# Mutations in a minibinder against a bacterial nucleotidyl transferase domain protein

The target was a bacterial polymerase nucleotidyl transferase domain-containing protein.

Target sequence: MKSTAEYISILRDYMTKNAAKYSITRMGIFGSVARGEQTEDSDIDVYLETSTPSMFALVHIKEDLQALFGCNVDIVRLRERMDTLLKNRIEKEGIYV

Starting minibinder: SKKLKEILRFALMAISSVISGELTEKTVIEKLFGNKYFDLEDTEDHLAETNFNIGVARVLIEETGEEKFKNALKFFKKIKKYVKKKIKEMQ

Predicted structure:
């Protein structure tokens, strides 16, 4: 099972290599991994900000991260107009790279 | 404009991914619509993007006549149908 620091390290490297390709301006982890509460069966909750959103880019990013982390990844695009409770949760507990 | 260039770049990337087999109907359904953070506003944005990509694919077919772009067009039409279905389910 990977630690929070290990997940962040993998995500940071991914961001460095892929930010320009997908117009990613910020990425981070929230949810159980950000709180240090992950188990072997935990999904990884990832948020990202992008200057130009693309559903097909999100598909590729999800595939890439699932291969790198070895588990399911759920991605949310952090943006001004979104569910307020989710946005507040990400802003409160998110660990960005 | 700079924004339109970015939108076009993503359209061309998506078309290339369809042609190469990296992007399939199954992959989109599983990775995008199986994501627990799926919402209606995002899904409407997905429809707009899909319509734009259909337009780009049609231009490429017209300019080149190549079969691979016809395959990309078929893909985006299938995605459009699925996205429209998802929007109806969420309303």
């Amino acid at each position: 099972m990977k630690s929070t620091a290990e997940y962040i390290s993998i995500l940071r490297d991914y961001m460095t290599k892929n930010a320009a390709k997908y117009s990613i301006t910020r990425m981070g982890i929230f949810g159980s991994v950000a709180r240090g509460e992950q188990t072997e069966d935990s999904d990884i909750d990832v948020y990202l900000e992008t200057s130009t959103p693309s559903m097909f880019a999100l598909v590729h990013i999800k595939e890439d991260l699932q291969a790198l982390f070895g588990c399911n990844v759920d991605i949310v695009r952090l943006r001004e107009r979104m569910d307020t409770l989710l946005k507040n949760r990400i802003e409160k507990e998110g660990i960005y790279v | 404009s700079k924004k339109l260039k970015e939108i076009l770049r993503f359209a061309l990337m998506a078309i290339s991914s369809v042609i190469s087999g990296e992007l399939t109907e199954k992959t989109v359904i599983e990775k995008l619509f199986g994501n627990k953070y799926f919402d209606l506003e995002d899904t409407e944005d997905h429809l707009a993007e899909t319509n734009f990509n259909i337009g780009v694919a049609r231009v490429l077919i017209e300019e080149t006549g190549e079969e691979k772009f016809k395959n990309a067009l078929k893909f985006f039409k299938k995605i459009k149908k699925y996205v429209k279905k998802k929007i109806k389910e969420m309303q």

All structures and effects reported here were computed with a model and, although plausible, have not been checked by experiment.

Round 1. Two mutations, F to Q at position 10 and E to D at position 41, were together predicted to be helpful, and both were carried forward. In the binder's first helix, F10 had rested against target Y22, S23, T52, S54 and A57, whereas Q10 hydrogen-bonded to S23. In the third helix, E41 had formed a salt bridge with target R81, while the shorter D41 only grazed R79, R81 and M82. This round alone could not apportion the gain.

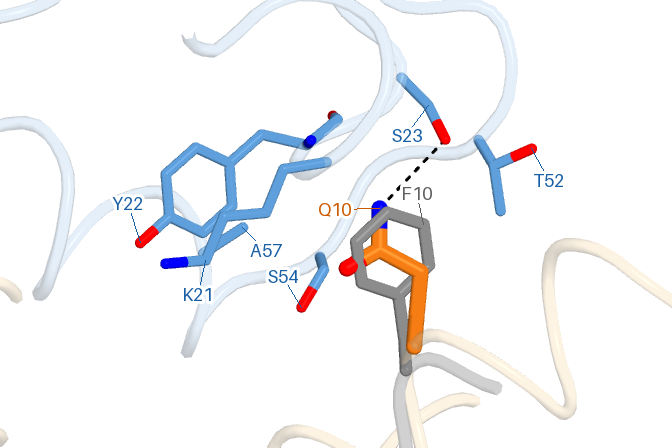
F to Q at position 10 near target Y22, S23, T52 and S54, with the old side chain gray, the new one orange and target residues blue. Dashes in these pictures mark polar contacts in a single prediction; the discussion ignores those that don't recur across predictions.

Round 2. When D went back to E at position 41, predicted affinity fell relative to the running best. E41 lay against target R81 without regaining its salt bridge, and the neighbouring binder D42 lost one with R79. The shorter acid may have suited this cluster of arginines better in this design, and it stayed.

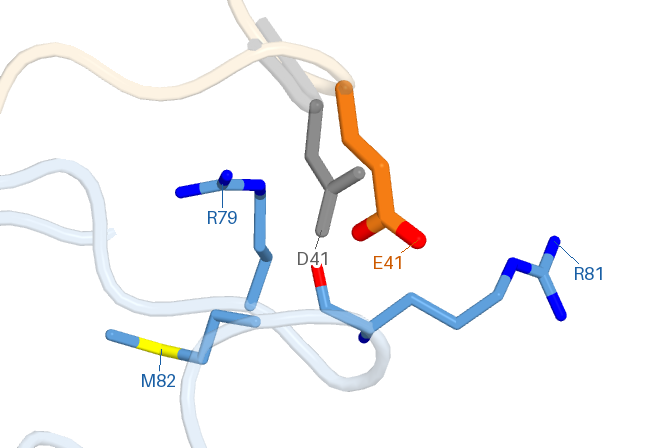
D to E at position 41, with target R79, R81 and M82.

Round 3. The other reversal, Q to F at position 10, left predicted affinity about level, and Q10 was retained. The ring recovered its contacts with target Y22, S23, T52, S54 and A57 at the cost of the hydrogen bond to S23. Either packing or polar bonding seemed to serve here, which pointed to D41 as the likelier source of the first gain.

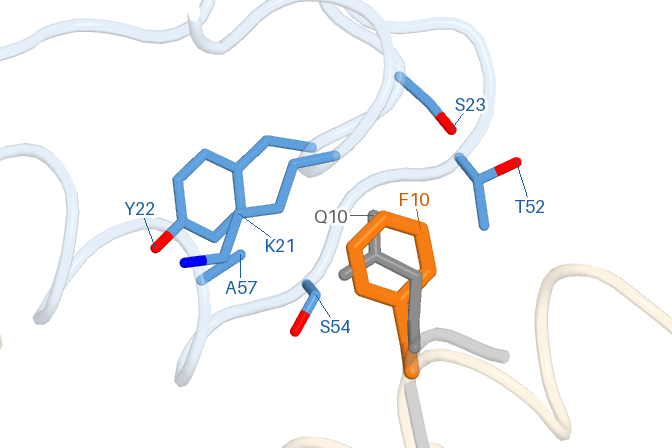
Q to F at position 10, with target Y22, S23, T52, S54 and A57.

Round 4. K to R at position 36 and D to L at position 45 were jointly predicted to be harmless, but brought no gain and were not kept. In the binder's loop, R36 preserved the lysine's contacts with target D74 and added a salt bridge to target D45. The binder's own residue 45 traded its salt bridge with target R77 for contact with P53, so gains and losses may have cancelled.

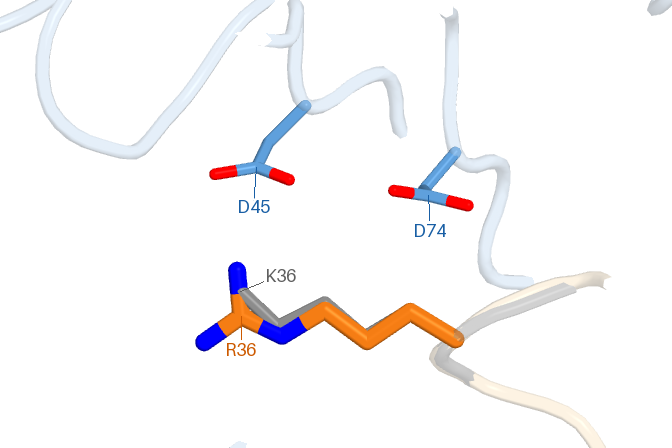
K to R at position 36, with target D45 and D74.

Round 5. With H to L at position 46, predicted affinity rose, and this design became the running best. The histidine, in the third helix, had touched only target M55, but leucine reached both M55 and F56. Binder L32 also gained contacts with target L58 and V59, and binder F38 with M55. A nonpolar side chain probably fitted this hydrophobic target helix better than the polar imidazole, outweighing the loss of two polar links elsewhere.

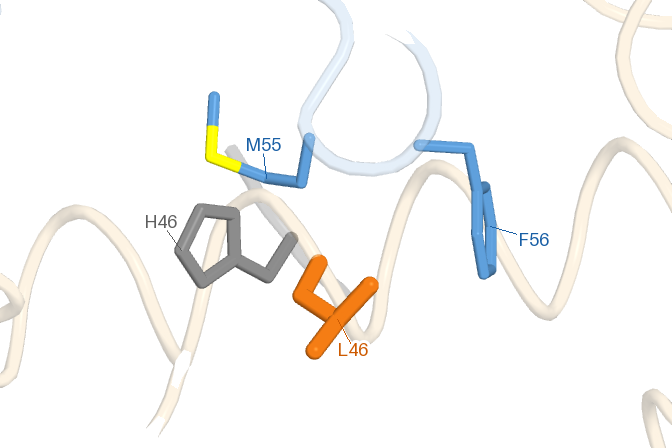
H to L at position 46, with target M55 and F56.

Round 6. S to P at position 17, combined with F to A at position 38, was predicted to be very harmful and was discarded. P17 touched target F56 but lacked the serine's hydrogen bond to H60, and proline tends to distort a helix. In the loop, A38 lost the phenylalanine's hold on target M55 and L58. Binder E6 and R9 lost hydrogen bonds too. Either mutation could have contributed.

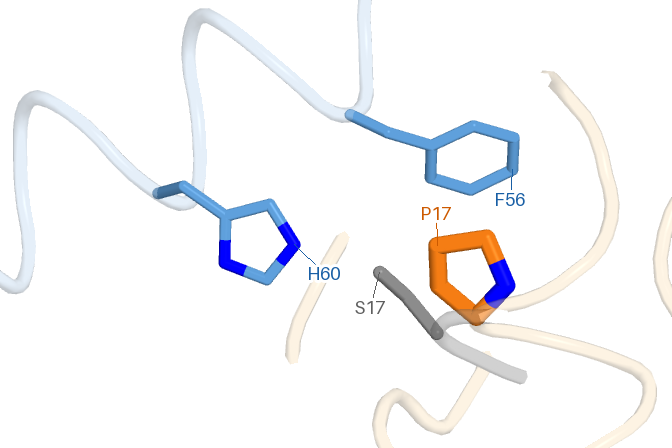
S to P at position 17, with target F56 and H60.

Round 7. Predicted affinity hardly moved with L to I at position 23 and F to L at position 75, so neither was adopted. I23, in a loop, covered target F56, V59 and H60 as leucine had. F75, in the fourth helix, had only brushed target F56, so little was presumably lost when L75 made no lasting contact.

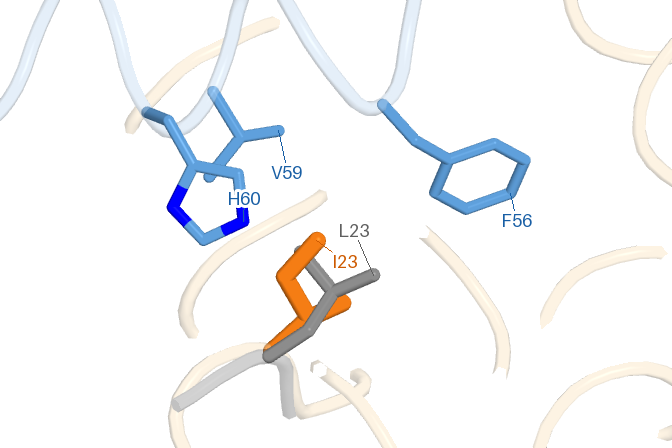
L to I at position 23, with target F56, V59 and H60.

Round 8. Y to L at position 37 was predicted to be harmless, though the running best kept its tyrosine. That loop residue had lain against target F30, D45, D74, I75, V76 and L86, with hydrogen bonds to D45 and R89. Leucine held on to F30, D74, I75 and V76, suggesting that this central packing mattered more than the hydroxyl's bonds.

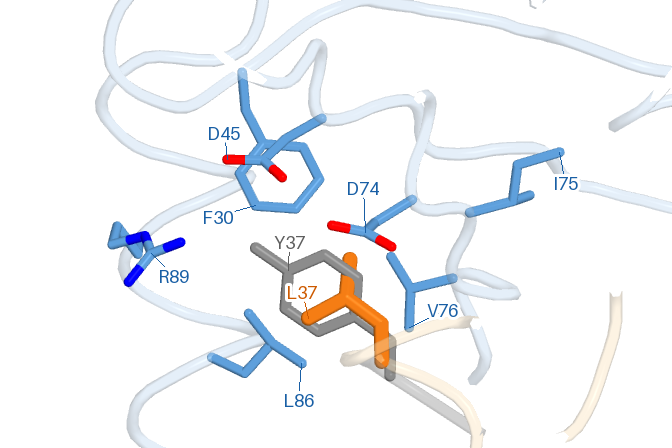
Y to L at position 37, with target F30, D45, D74, I75, V76, L86 and R89.

Round 9. L to F at position 46 and V to I at position 83 together lowered predicted affinity and were dropped. F46 still met target M55 and F56, and residue 83, in the fourth helix, made no stable target contact in either form. However, binder F38 lost target L58, binder I79 lost F56, and binder D41 lost a salt bridge with R79. Added bulk at either position may have disturbed the surrounding packing.

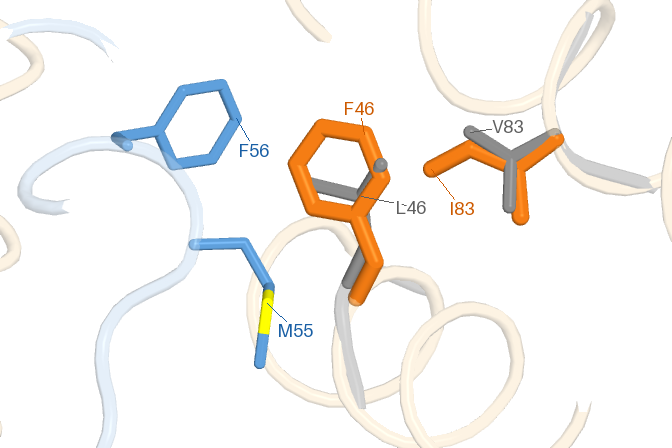
L to F at position 46 and V to I at position 83, with target M55 and F56.

Round 10. The pairing of E to D at position 6 with L to M at position 46 was predicted to be neutral and was not kept. D6, in the first helix, retained the hydrogen bond to target S23 and added one to T52. M46 contacted target M55 and F56 as leucine had, so a flexible nonpolar chain seemed an adequate substitute in this setting.

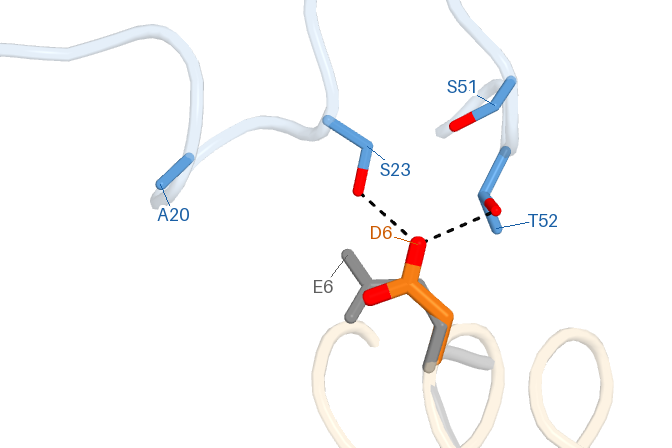
E to D at position 6, with target S23, S51 and T52.

Round 11. After K to E at position 36 and L to N at position 46, predicted affinity fell sharply, and both were rejected. E36 kept its backbone hydrogen bond to target D74 but brought a negative charge close to that residue and target D45. The polar N46 touched M55 but not F56, and the contacts that binder L32 and F38 had gained in round 5 disappeared. Repulsion and poorer hydrophobic packing were both plausible causes.

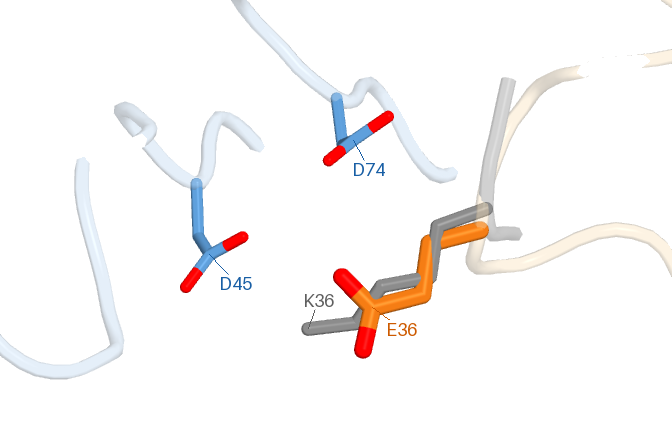
K to E at position 36, with target D45 and D74.

Round 12. On its own, S to P at position 17 was predicted to be very harmful, so serine stayed. P17 touched target H60 without hydrogen-bonding to it. Binder Q10 also lost its bond to target S23, and binder L23 lost F56 and H60. These wider losses were consistent with a distorted first helix. Proline alone could thus account for round 6, leaving the cost of the alanine at position 38 unknown.

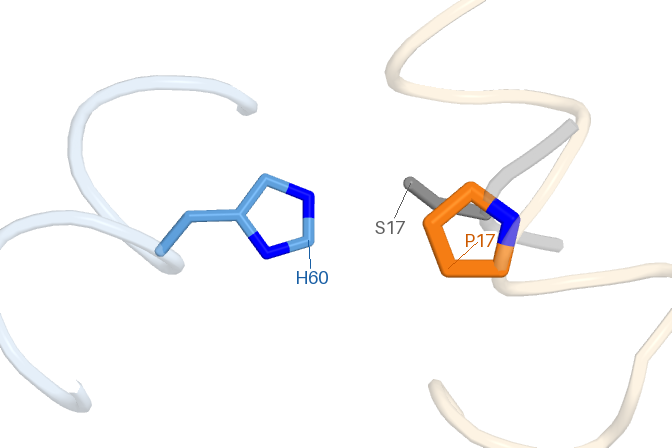
S to P at position 17, with target H60.

Round 13. D to E at position 39 with E to Y at position 49 was predicted to be harmful, and neither was carried forward. In the loop, E39 lost the aspartate's salt bridge to target R79. In the third helix, E49 had hydrogen-bonded to target S54 and the M55 backbone while touching F56. Y49 instead bonded to the P53 backbone and lay against P53, S54 and M55, away from F56. The two effects could not be separated.

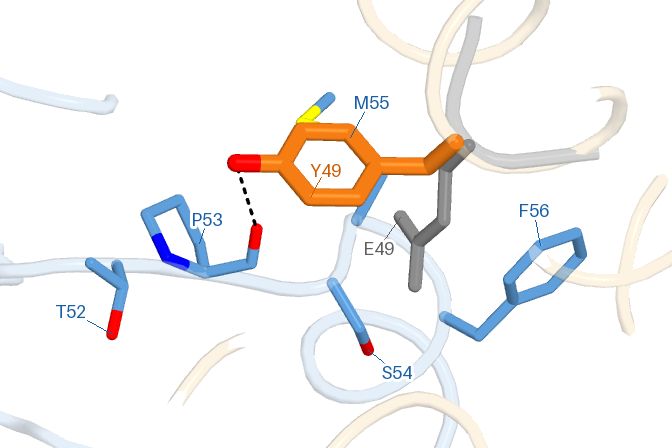
E to Y at position 49, with target P53, S54, M55 and F56.

Round 14. D to E at position 41, now in a design carrying L46, made no appreciable difference to predicted affinity, and D41 remained. Both acids formed a salt bridge with target R79, which glutamate had not done in round 2. The advantage of aspartate therefore seemed to depend on the surrounding design.

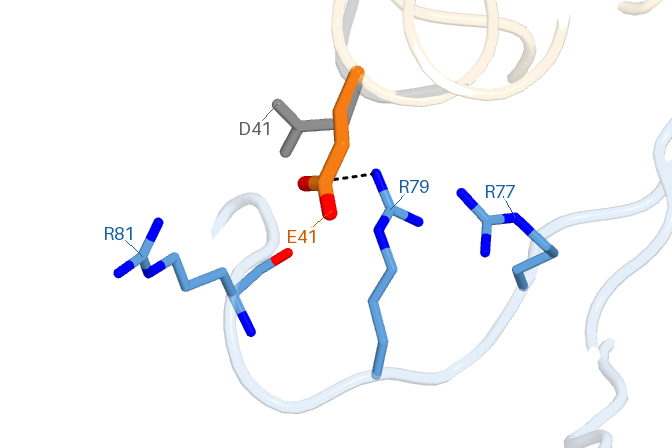
D to E at position 41, with target R77, R79 and R81.

Round 15. Combining E to K at position 22 with D to E at position 41 was predicted to be harmless, and the running best was unchanged. E41 again paired with target R79, as did binder D42. Loop residue 22 only skimmed target H60 and E63 with either charge, which probably explained why reversing it mattered so little.

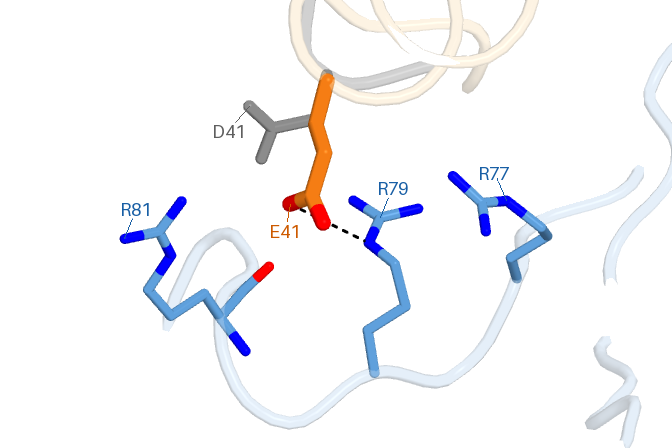
D to E at position 41, with target R77, R79 and R81.

Round 16. Predicted affinity held steady with Y to F at position 37, which was not adopted. The ring kept all of the tyrosine's packing but lost the hydrogen bonds to target D45 and R89, while binder K36 gained a salt bridge to target D45. As in round 8, the hydroxyl appeared dispensable.

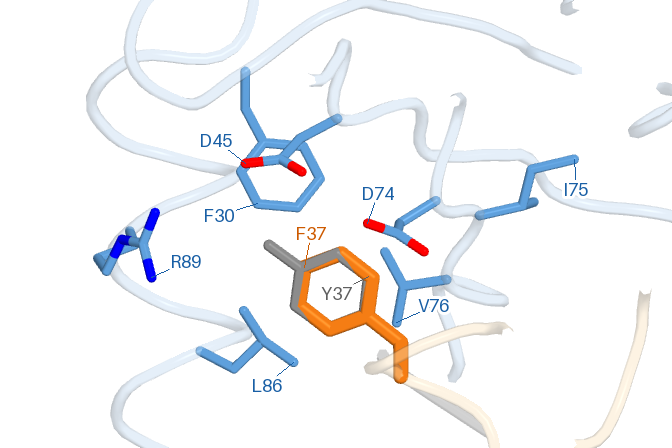
Y to F at position 37, with target F30, D45, V76, L86 and R89.

Round 17. V to I at position 28 alongside Y to F at position 37 was predicted to be neutral, and both were set aside. F37 behaved as before. I28, in the second helix, touched target F56 just as valine had, so its extra carbon found no new partner.

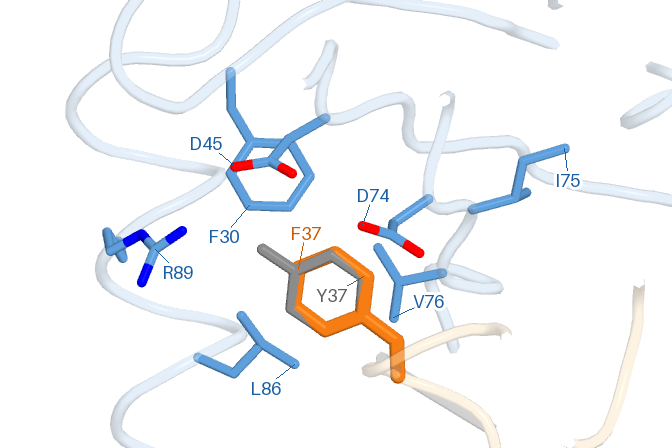
Y to F at position 37, with target F30, D45, V76, L86 and R89.

Round 18. E to I at position 49 was predicted to be harmless, without displacing the running best. Isoleucine gave up the hydrogen bonds to target S54 and the M55 backbone but settled against P53, M55 and F56. Nonpolar contact apparently compensated for the lost bonds.

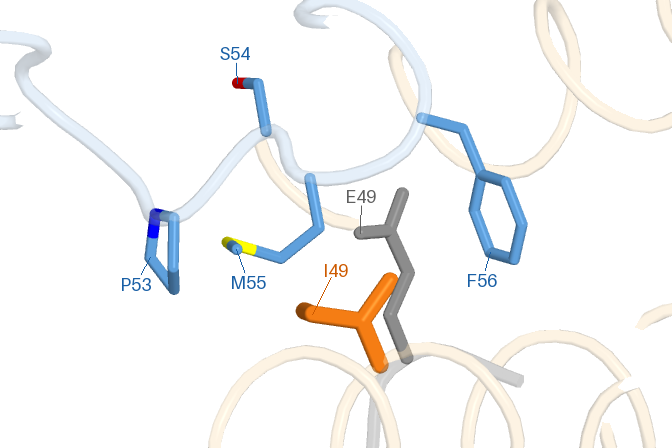
E to I at position 49, with target P53, S54, M55 and F56.

Round 19. L to M at position 46 together with E to F at position 49 caused a large fall in predicted affinity, and the pair was rejected. M46 touched target M55 but no longer F56, while F49 lay against S54 and F56 without the glutamate's hydrogen bonds. Since methionine had been tolerated in round 10 and those bonds had been expendable in round 18, the ring may have crowded the site, alone or in combination with M46.

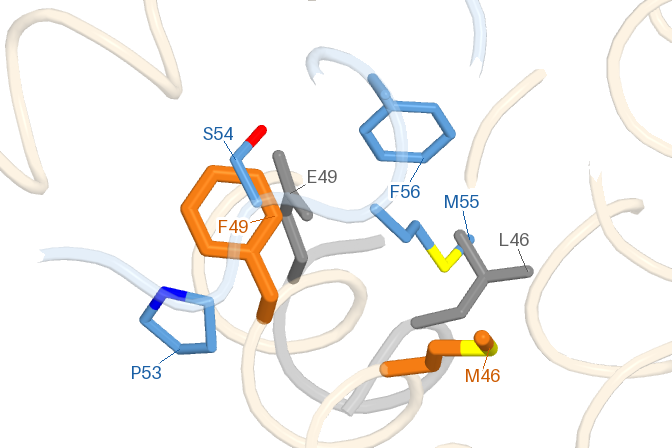
E to F at position 49 and L to M at position 46, with target P53, S54, M55 and F56.

The best design overall came from round 5 and carried F to Q at position 10, E to D at position 41 and H to L at position 46. Its predicted affinity was far above that of the start, and its interface was modelled with confidence.

Final minibinder: SKKLKEILRQALMAISSVISGELTEKTVIEKLFGNKYFDLDDTEDLLAETNFNIGVARVLIEETGEEKFKNALKFFKKIKKYVKKKIKEMQ

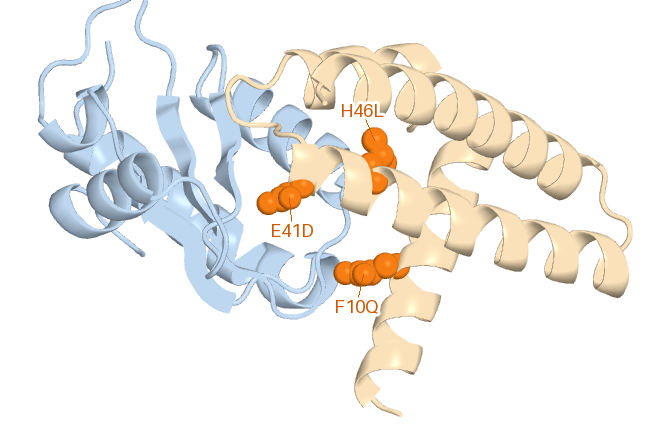
The final complex, with the target pale blue, the binder pale orange and side chains that differ from the start as orange spheres.

The predictions favored, above all, nonpolar cover for target M55, F56, L58 and V59, supplied by binder A14, L23, V28, L32, F38, L46, F76 and I79. Position 46 did best with a medium-sized aliphatic side chain such as leucine. A second patch, around target F30, I75 and V76, needed hydrophobic packing from binder position 37, where Y, F and L served about equally.

Around these patches, the favored design placed acids at binder positions 39, 41, 42 and 45 against target R77 and R79, with aspartate the safer choice at 41. Position 36 accepted K or R beside target D45 and D74. Binder E6, R9 and Q10 hydrogen-bonded to the target near A20 to S23, and S17 to H60, although position 10 also accepted F. Position 49 worked with either hydrogen-bonding E or aliphatic I.

The clearest thing to avoid was proline at binder position 17. With less certainty, because these mutations came only in pairs, the predictions also disfavored an acid at 36, asparagine or phenylalanine at 46, and an aromatic ring at 49.